# A nanobody against L-rhamnose mutarotase

The target is L-rhamnose mutarotase from a Chloroflexota bacterium: MRHALCGPSLPGAAPPPPTHRGRAYPFRKQTPTLPVNAVKIGLHTQLKPGAEERYEEYHRAVWPEVLEGIRRVGITKYVIFRDGPDLFHYIECDDYDRAIAELARSPLNQSWEAEMAPMTTVAHDFSGKGSDRMSLIFDL

The starting nanobody, numbered sequentially rather than by an antibody scheme: QVQLQESGGGLVQAGGSLRLSCAASGNPVSYYIHGWYRQAPGKEREFVAAIFTTGSIHYADSVKGRFTISRDNAKNTVYLQMNSLKPEDTAVYYCASGGGRYWGQGTQVTVSS

The two are predicted to dock like this:
């Protein structure tokens, strides 16, 4: 969890990262007080028996470029719950279909998914068919 | 549990070459993703290169064509071959492993113009 991110909380620094490797800042107008409705996505994937510890090890400190890639496509929250072999992902983003399409084309995401594949019997579906999607039935 | 030890840094003239080594102990280097990062004074740590357990390799745009990451399973070591070095490559170079969980102490690379 937080401790897996390499020691102490950052020493209060929240400096804006420099630009996207020399690119200009987004031109997006200042956000109003009403947020754009984030899409809330639930996914169900599944581990092979015995893969739990290695899967969790990978997720205690996810490779930083993978995290950056996830944020770049507009995913703003991503949590994973495990119950036995079952994994339940909760994601918030502005446009999930676009985000998945961008990740599917990303060589880095492809390498990460290939790293995860030996541990799963049901993988995250990047095809756009939504075979891993759960229905959202209540949103307080 | 995994320990990483960098070596091979030093002072080199622009256009020159260095090979950095990252000796791992604990688990085989083929067991984790390994990578190199660098940090210049006053700058954020930046990605340089990574090699995945599958053998897939990724580079930052700024080093593509000049740097090569590789691993030697027999020596349990990951390498970064740096060619055509530029003054802007000057930084402390860090080896990283295990999804970014394990980091070495860093080795200084200084490229003089």
């Amino acid at each position: 969890m937080r401790h897996a991110l390499c020691g102490p909380s950052l020493p209060g620094a929240a400096p804006p990262p420099p630009t996207h490797r020399g690119r200009a800042y987004p031109f997006r107008k200042q956000t109003p007080t009403l947020p754009v409705n984030a899409v809330k996505i639930g996914l169900h994937t599944q581990l092979k028996p015995g893969a739990e510890e290695r899967y969790e090890e990978y997720h205690r400190a996810v490779w930083p470029e993978v995290l950056e890639g996830i944020r770049r496509v507009g995913i703003t929250k991503y949590v994973i719950f495990r119950d036995g072999p079952d994994l339940f992902h909760y994601i918030e983003c502005d446009d999930y279909d676009r985000a998945i399409a961008e990740l599917a084309r990303s060589p880095l995401n492809q390498s990460w998914e290939a790293e995860m594949a030996p541990m799963t019997t049901v993988a995250h579906d990047f095809s756009g068919k939504g075979s891993d999607r759960m229905s959202l039935i209540f949103d307080l | 549990q995994v320990q990483l030890q960098e070596s091979g840094g030093g002072l080199v003239q622009a256009g020159g070459s260095l090979r950095l080594s990252c000796a791992a102990s604990g688990n085989p280097v083929s067991y984790y993703i390994h990578g190199w990062y660098r940090q210049a004074p006053g700058k954020e740590r930046e990605f340089v290169a990574a090699i995945f357990t599958t053998g897939s390799i990724h580079y930052a745009d700024s080093v593509k064509g000049r740097f090569t990451i590789s691993r030697d399973n027999a020596k349990n070591t990951v390498y970064l071959q740096m060619n055509s070095l530029k003054p802007e490559d000057t930084a402390v170079y860090y080896c990283a492993s295990g999804g970014g969980r394990y980091w070495g102490q860093g080795t200084q690379v200084t490229v003089s113009s």

All structures and outcomes here are computed, so each verdict rests on a modelled interface and not on an experiment.

## Trial 1

Q: What happens with Y31E in CDR1 and T54Y and H58T in CDR2?

A: The variant ranks far worse and cannot be placed reliably. In the starting design, Y31 hydrogen-bonds to target R54, T54 rests against target A114, and H58 lies along target P107, L108 and S111, hydrogen-bonding to the serine. Threonine may be too short to replace H58, though any of these substitutions could be responsible.

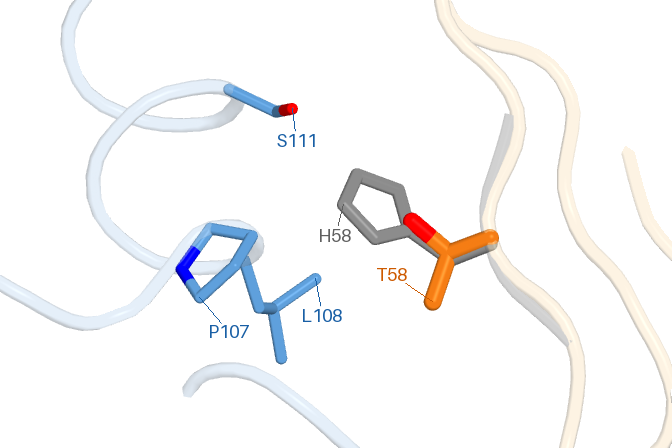
H58T near target P107, L108 and S111, overlaid on the earlier pose, with the old side chain gray, the new one orange and target residues blue. Throughout, dashed lines are the polar contacts of just the one model drawn; the text counts only contacts that most of the models share.

## Trial 2

Q: How do Y31V and I33T in CDR1 fare alongside F52L in CDR2?

A: Predicted affinity is much lower, and the binding position becomes uncertain. I33 normally nestles against target Y58, W63, W112 and E115, while F52 covers target L108, S111, W112 and E115. Smaller side chains probably leave this largely hydrophobic surface poorly filled. Valine also removes the tyrosine beside target R54.

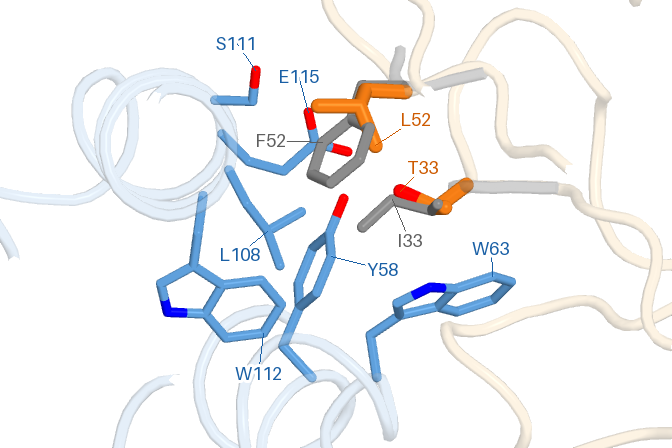
I33T and F52L on the earlier pose, with target Y58, W63, L108, S111, W112 and E115.

## Trial 3

Q: What about I33L in CDR1, with A50P and T53N in CDR2?

A: This is a far poorer predicted binder, with no dependable pose. Leucine branches differently from isoleucine, proline may distort the strand where A50 meets target W63, and asparagine may not reproduce T53's hydrogen bonds to target E115.

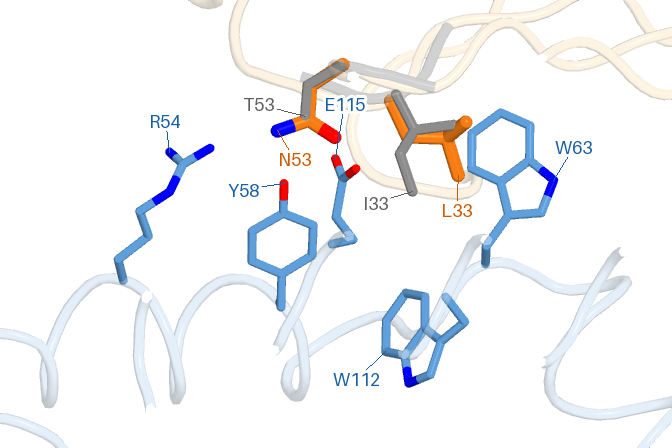
I33L and T53N on the earlier pose, near target R54, Y58, W63, W112 and E115.

## Trial 4

Q: Suppose each loop gains a polar residue, through G35E, F52Q and G99S?

A: The set is predicted to diminish binding sharply, leaving no trustworthy arrangement. G35 grazes target W63, and G99 skims the target loop from A61 to P64, so there may be little room for a buried charge. Glutamine also strips away F52's ring.

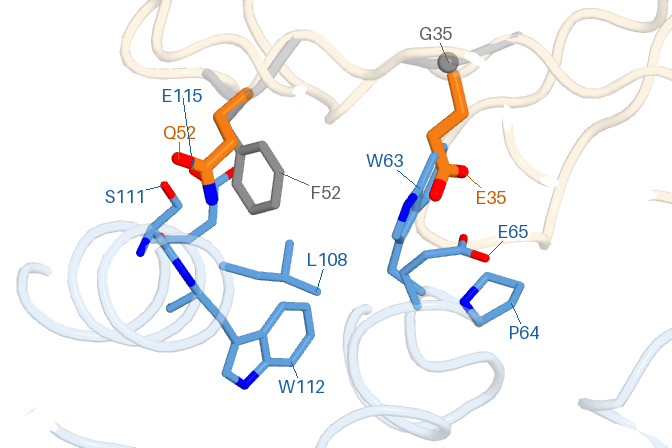
F52Q and G35E on the earlier pose, among target W63, P64, E65, L108, S111, W112 and E115.

## Trial 5

Q: What follows from T53S in CDR2 and G100Q in CDR3?

A: The pair is predicted to be very harmful, and the complex loses its definition. Serine keeps a hydroxyl for target E115 but lacks threonine's methyl group. Glutamine may crowd target A61 and W63, which G100 only brushes.

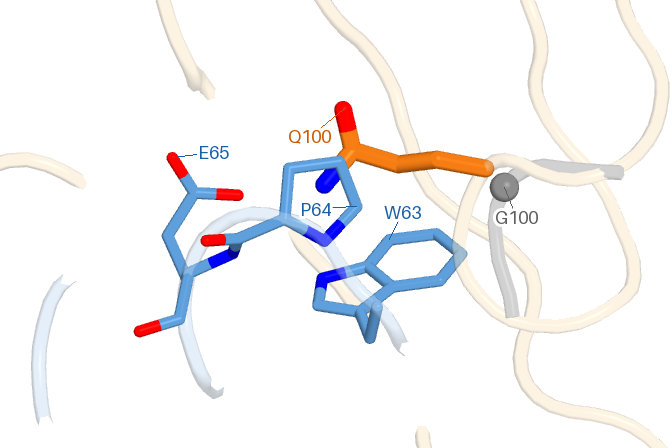
G100Q on the earlier pose, beside target W63, P64 and E65.

## Trial 6

Q: How does the binder respond to G98T and R101I, both in CDR3?

A: It ranks better, and the variant becomes the working design. The pose shifts. G98 hardly reaches target A61, whereas T98 leans on target W63. I101 meets target A61, replacing an arginine close to the equally positive target R60. Added contact and reduced repulsion plausibly both help.

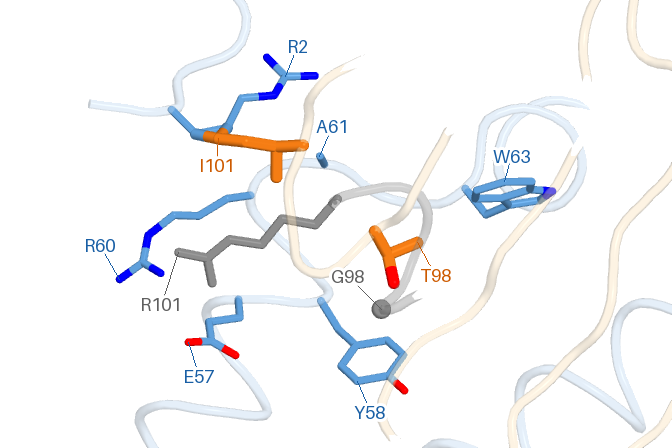
R101I and G98T with target R2, E57, Y58, R60, A61 and W63.

## Trial 7

Q: On this background, what do G35P in CDR1 and T53R and S56A in CDR2 do?

A: Predicted affinity is far lower, with no reliable placement. Arginine might seem suited to target E115, but its length may spoil the close hydrogen bonding of T53. Proline could strain the strand near target W63, while S56 has only a glancing contact with target S111 to lose.

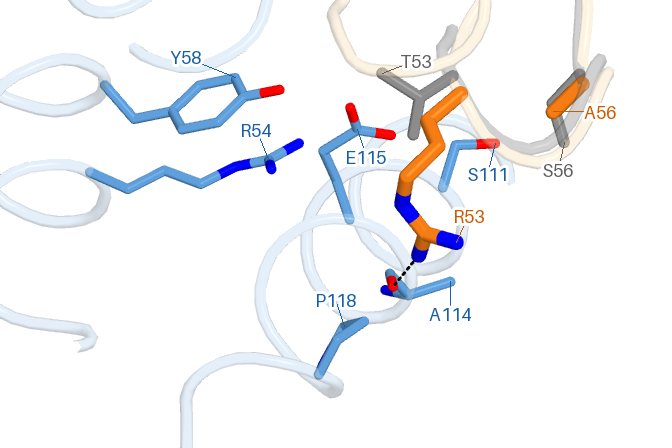
T53R and S56A near target R54, Y58, S111, A114, E115 and P118.

## Trial 8

Q: What comes of F52D in CDR2, with T98N and I101V in CDR3?

A: The result ranks far worse, and its pose is unresolved. Aspartate replaces a ring with a negative charge near target L108 and E115, a likely mismatch. The other substitutions alter the side chains touching target W63 and A61, and may contribute.

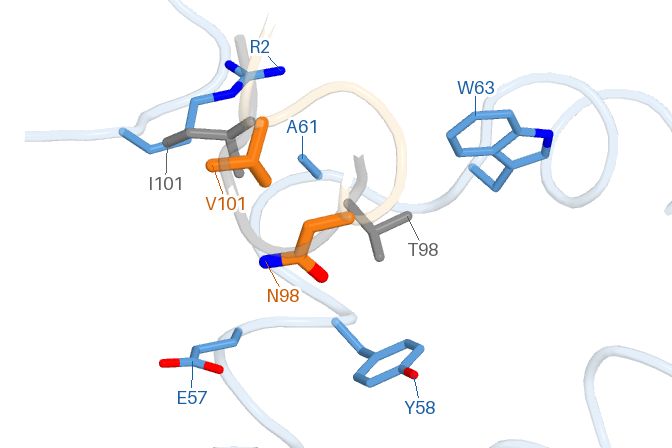
I101V and T98N on the earlier pose, with target R2, E57, Y58, A61 and W63.

## Trial 9

Q: How do P28T and Y31R in CDR1 combine with A50F in CDR2?

A: They are predicted to boost binding, and all carry forward. A50 touches target W63 alone, while F50 also reaches target E65 and L108, suggesting that the ring fills spare space. R31 keeps the backbone hydrogen bond to target R54 despite their like charges. Position 28 makes no lasting contact either way.

Elsewhere, binder T98 moves against target E57, and both T98 and G99 form backbone hydrogen bonds with target W63. Binder Y32 loses its bond to E57, and Y37 leaves target P64. No substitution can claim sole credit.

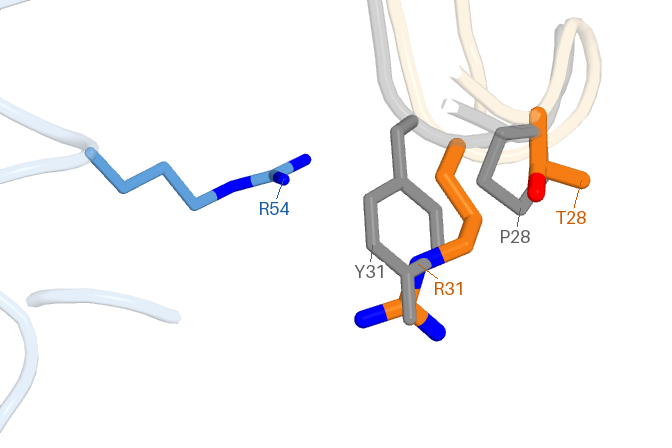
Y31R and P28T, shown with target R54.

## Trial 10

Q: What is the effect of Y32R, F52M and G100A, one in each loop?

A: They make a much poorer predicted binder. R32 stays against target Y58 and gains a salt bridge to target E57, but sits near positive R54. M52 retains target S111 while giving up L108 and E115. A100 settles against target W63, yet binder G99 loses its backbone bond there. The new contacts apparently cannot offset the losses.

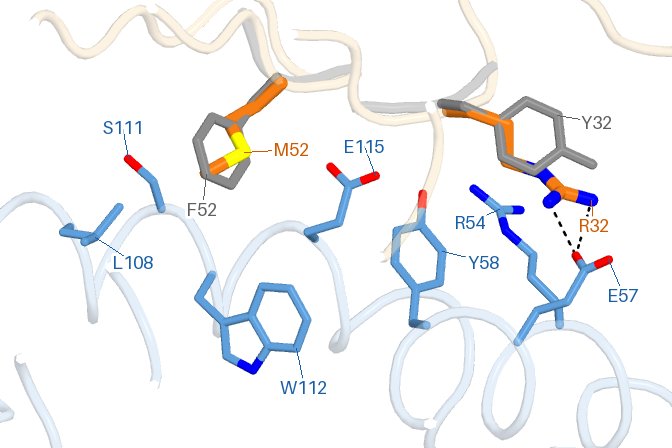
F52M and Y32R with target R54, E57, Y58, L108, S111, W112 and E115.

## Trial 11

Q: Now consider Y32H in CDR1, with F50T and T53G in CDR2. What happens?

A: The variant ranks far worse and adopts a different pose. H32 trades contact with target Y58 for a hydrogen bond to target E57. T50 scarcely reaches target W63, and G53 abandons target E115. Losing these CDR2 anchors is the likelier cause.

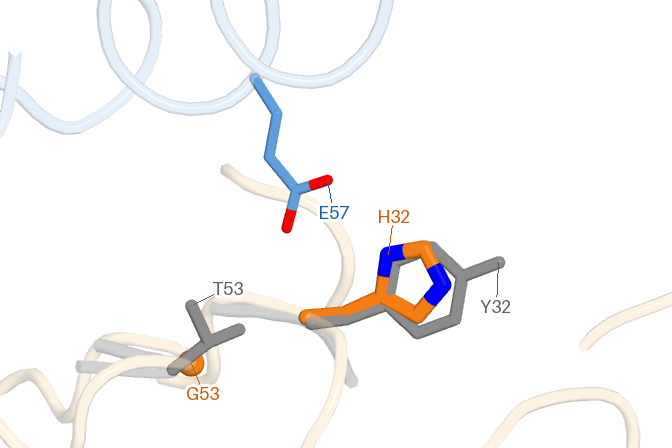
Y32H and T53G near target E57, with the old binder laid onto the new pose.

## Trial 12

Q: What do I33Y, F52I and I101D bring to CDR1, CDR2 and CDR3?

A: Predicted affinity is much lower, and no credible pose emerges. Tyrosine may overfill I33's niche among the target's aromatic rings, and isoleucine lacks F52's flat face. Aspartate could in principle attract target R60, but it replaces I101's contact with R60 and A61.

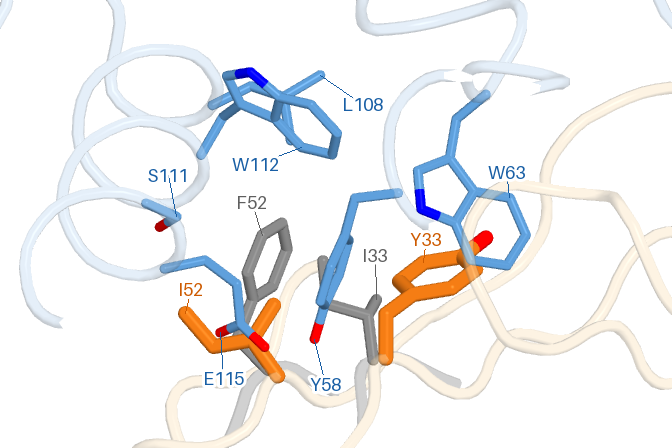
I33Y and F52I on the earlier pose, among target Y58, W63, L108, S111, W112 and E115.

## Trial 13

Q: What if F50A restores the original CDR2 alanine while G100P stiffens CDR3?

A: The combination is predicted to be strongly harmful. A50 keeps target W63 but loses E65 and L108. P100 gains contact with W63, binder A96 loses it, and binder Y37 slides from target E65 to P64. This supports a role for the F50 ring, although proline may share the blame.

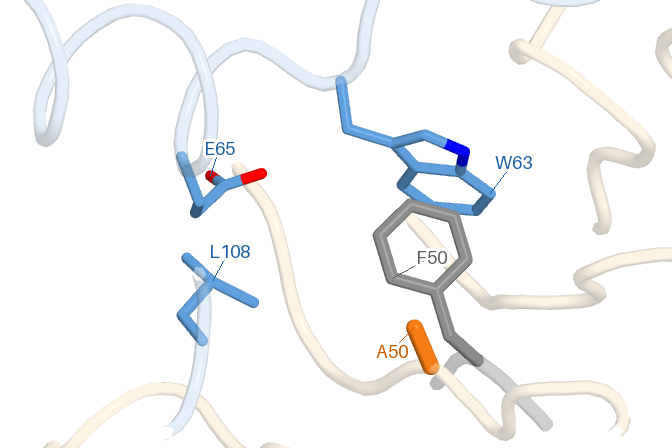
F50A beside target W63, E65 and L108.

## Trial 14

Q: How does Y32H in CDR1 fare with G100A and I101T in CDR3?

A: This is a better predicted binder, and it becomes the working design. H32 leaves target Y58 to hydrogen-bond with target R54. A100 fits against target W63, and T101 exchanges contact with target R60 and A61 for a hydrogen bond to the E57 backbone. Binder G99 adds a backbone bond to target V62.

Y32H and G100A each appear earlier in losing sets, so a set's outcome need not describe each member. Here, the intact CDR2 anchors may make the difference.

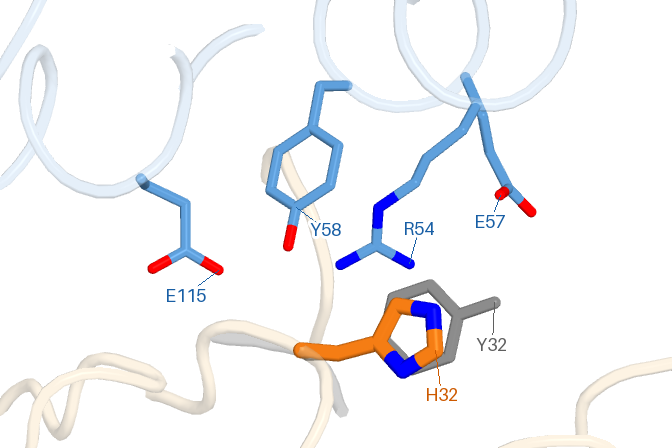
Y32H with target R54, E57, Y58 and E115.

## Trial 15

Q: What results from F50L and S56K in CDR2, with Y102R in CDR3?

A: They are predicted to diminish binding greatly, so the working design stands. L50 holds only target W63, and R102 loses the tyrosine's hydrogen bond and contact with target E57, despite its opposite charge. K56 gains a firmer touch on target S111, but the pose shifts, and binder H32 and T98 lose their bonds to target R54 and W63. These losses seem to outweigh the gains.

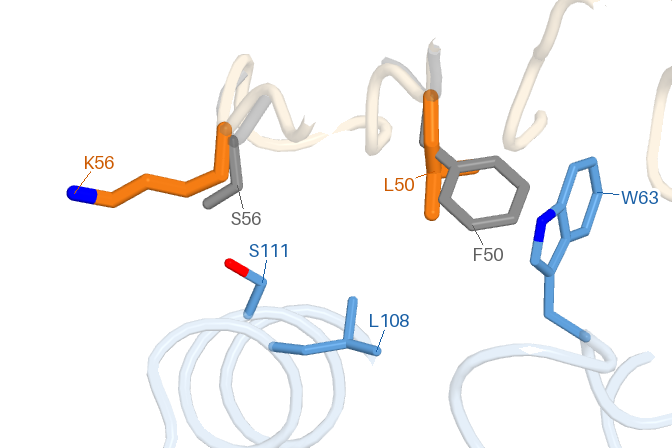
F50L and S56K near target W63, L108 and S111, with the old binder laid onto the new pose.

## What this target wants

The best design comes from trial 14. It carries P28T, Y31R, Y32H, A50F, G98T, G100A and R101T, ranks far better than the start, and has a confidently predicted interface.

Its sequence is: QVQLQESGGGLVQAGGSLRLSCAASGNTVSRHIHGWYRQAPGKEREFVAFIFTTGSIHYADSVKGRFTISRDNAKNTVYLQMNSLKPEDTAVYYCASTGATYWGQGTQVTVSS

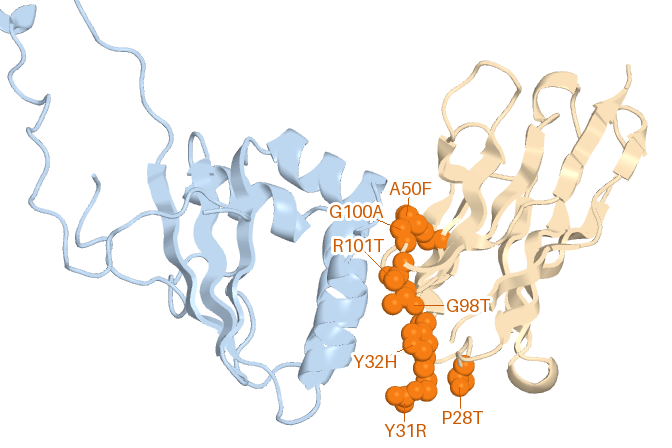
The final complex, with the target pale blue, the binder pale orange and the side chains that differ from the start as orange spheres.

The predictions favor surrounding target W63 with binder I33, Y37, F50, A96 and A100, while framework Y37 and F47 meet target E65. Along the target helix from P107 to E115, they favor an aromatic F52, the hydrogen-bonding H58, and T53 bonded to E115. Every set that replaces I33, F52 or T53 ranks far worse, as does every set that shrinks F50, although no substitution is tested alone.

In CDR3, the predictions favor small, uncharged residues at 98 to 101 that hydrogen-bond with the target backbone, and Y102 beside target E57. In CDR1, the backbone at 31 and histidine at 32 engage target R54. They argue against charge or lost bulk at 52, glutamate or proline at 35, long or rigid residues at 100, and giving up a close fit for a possible charge pair.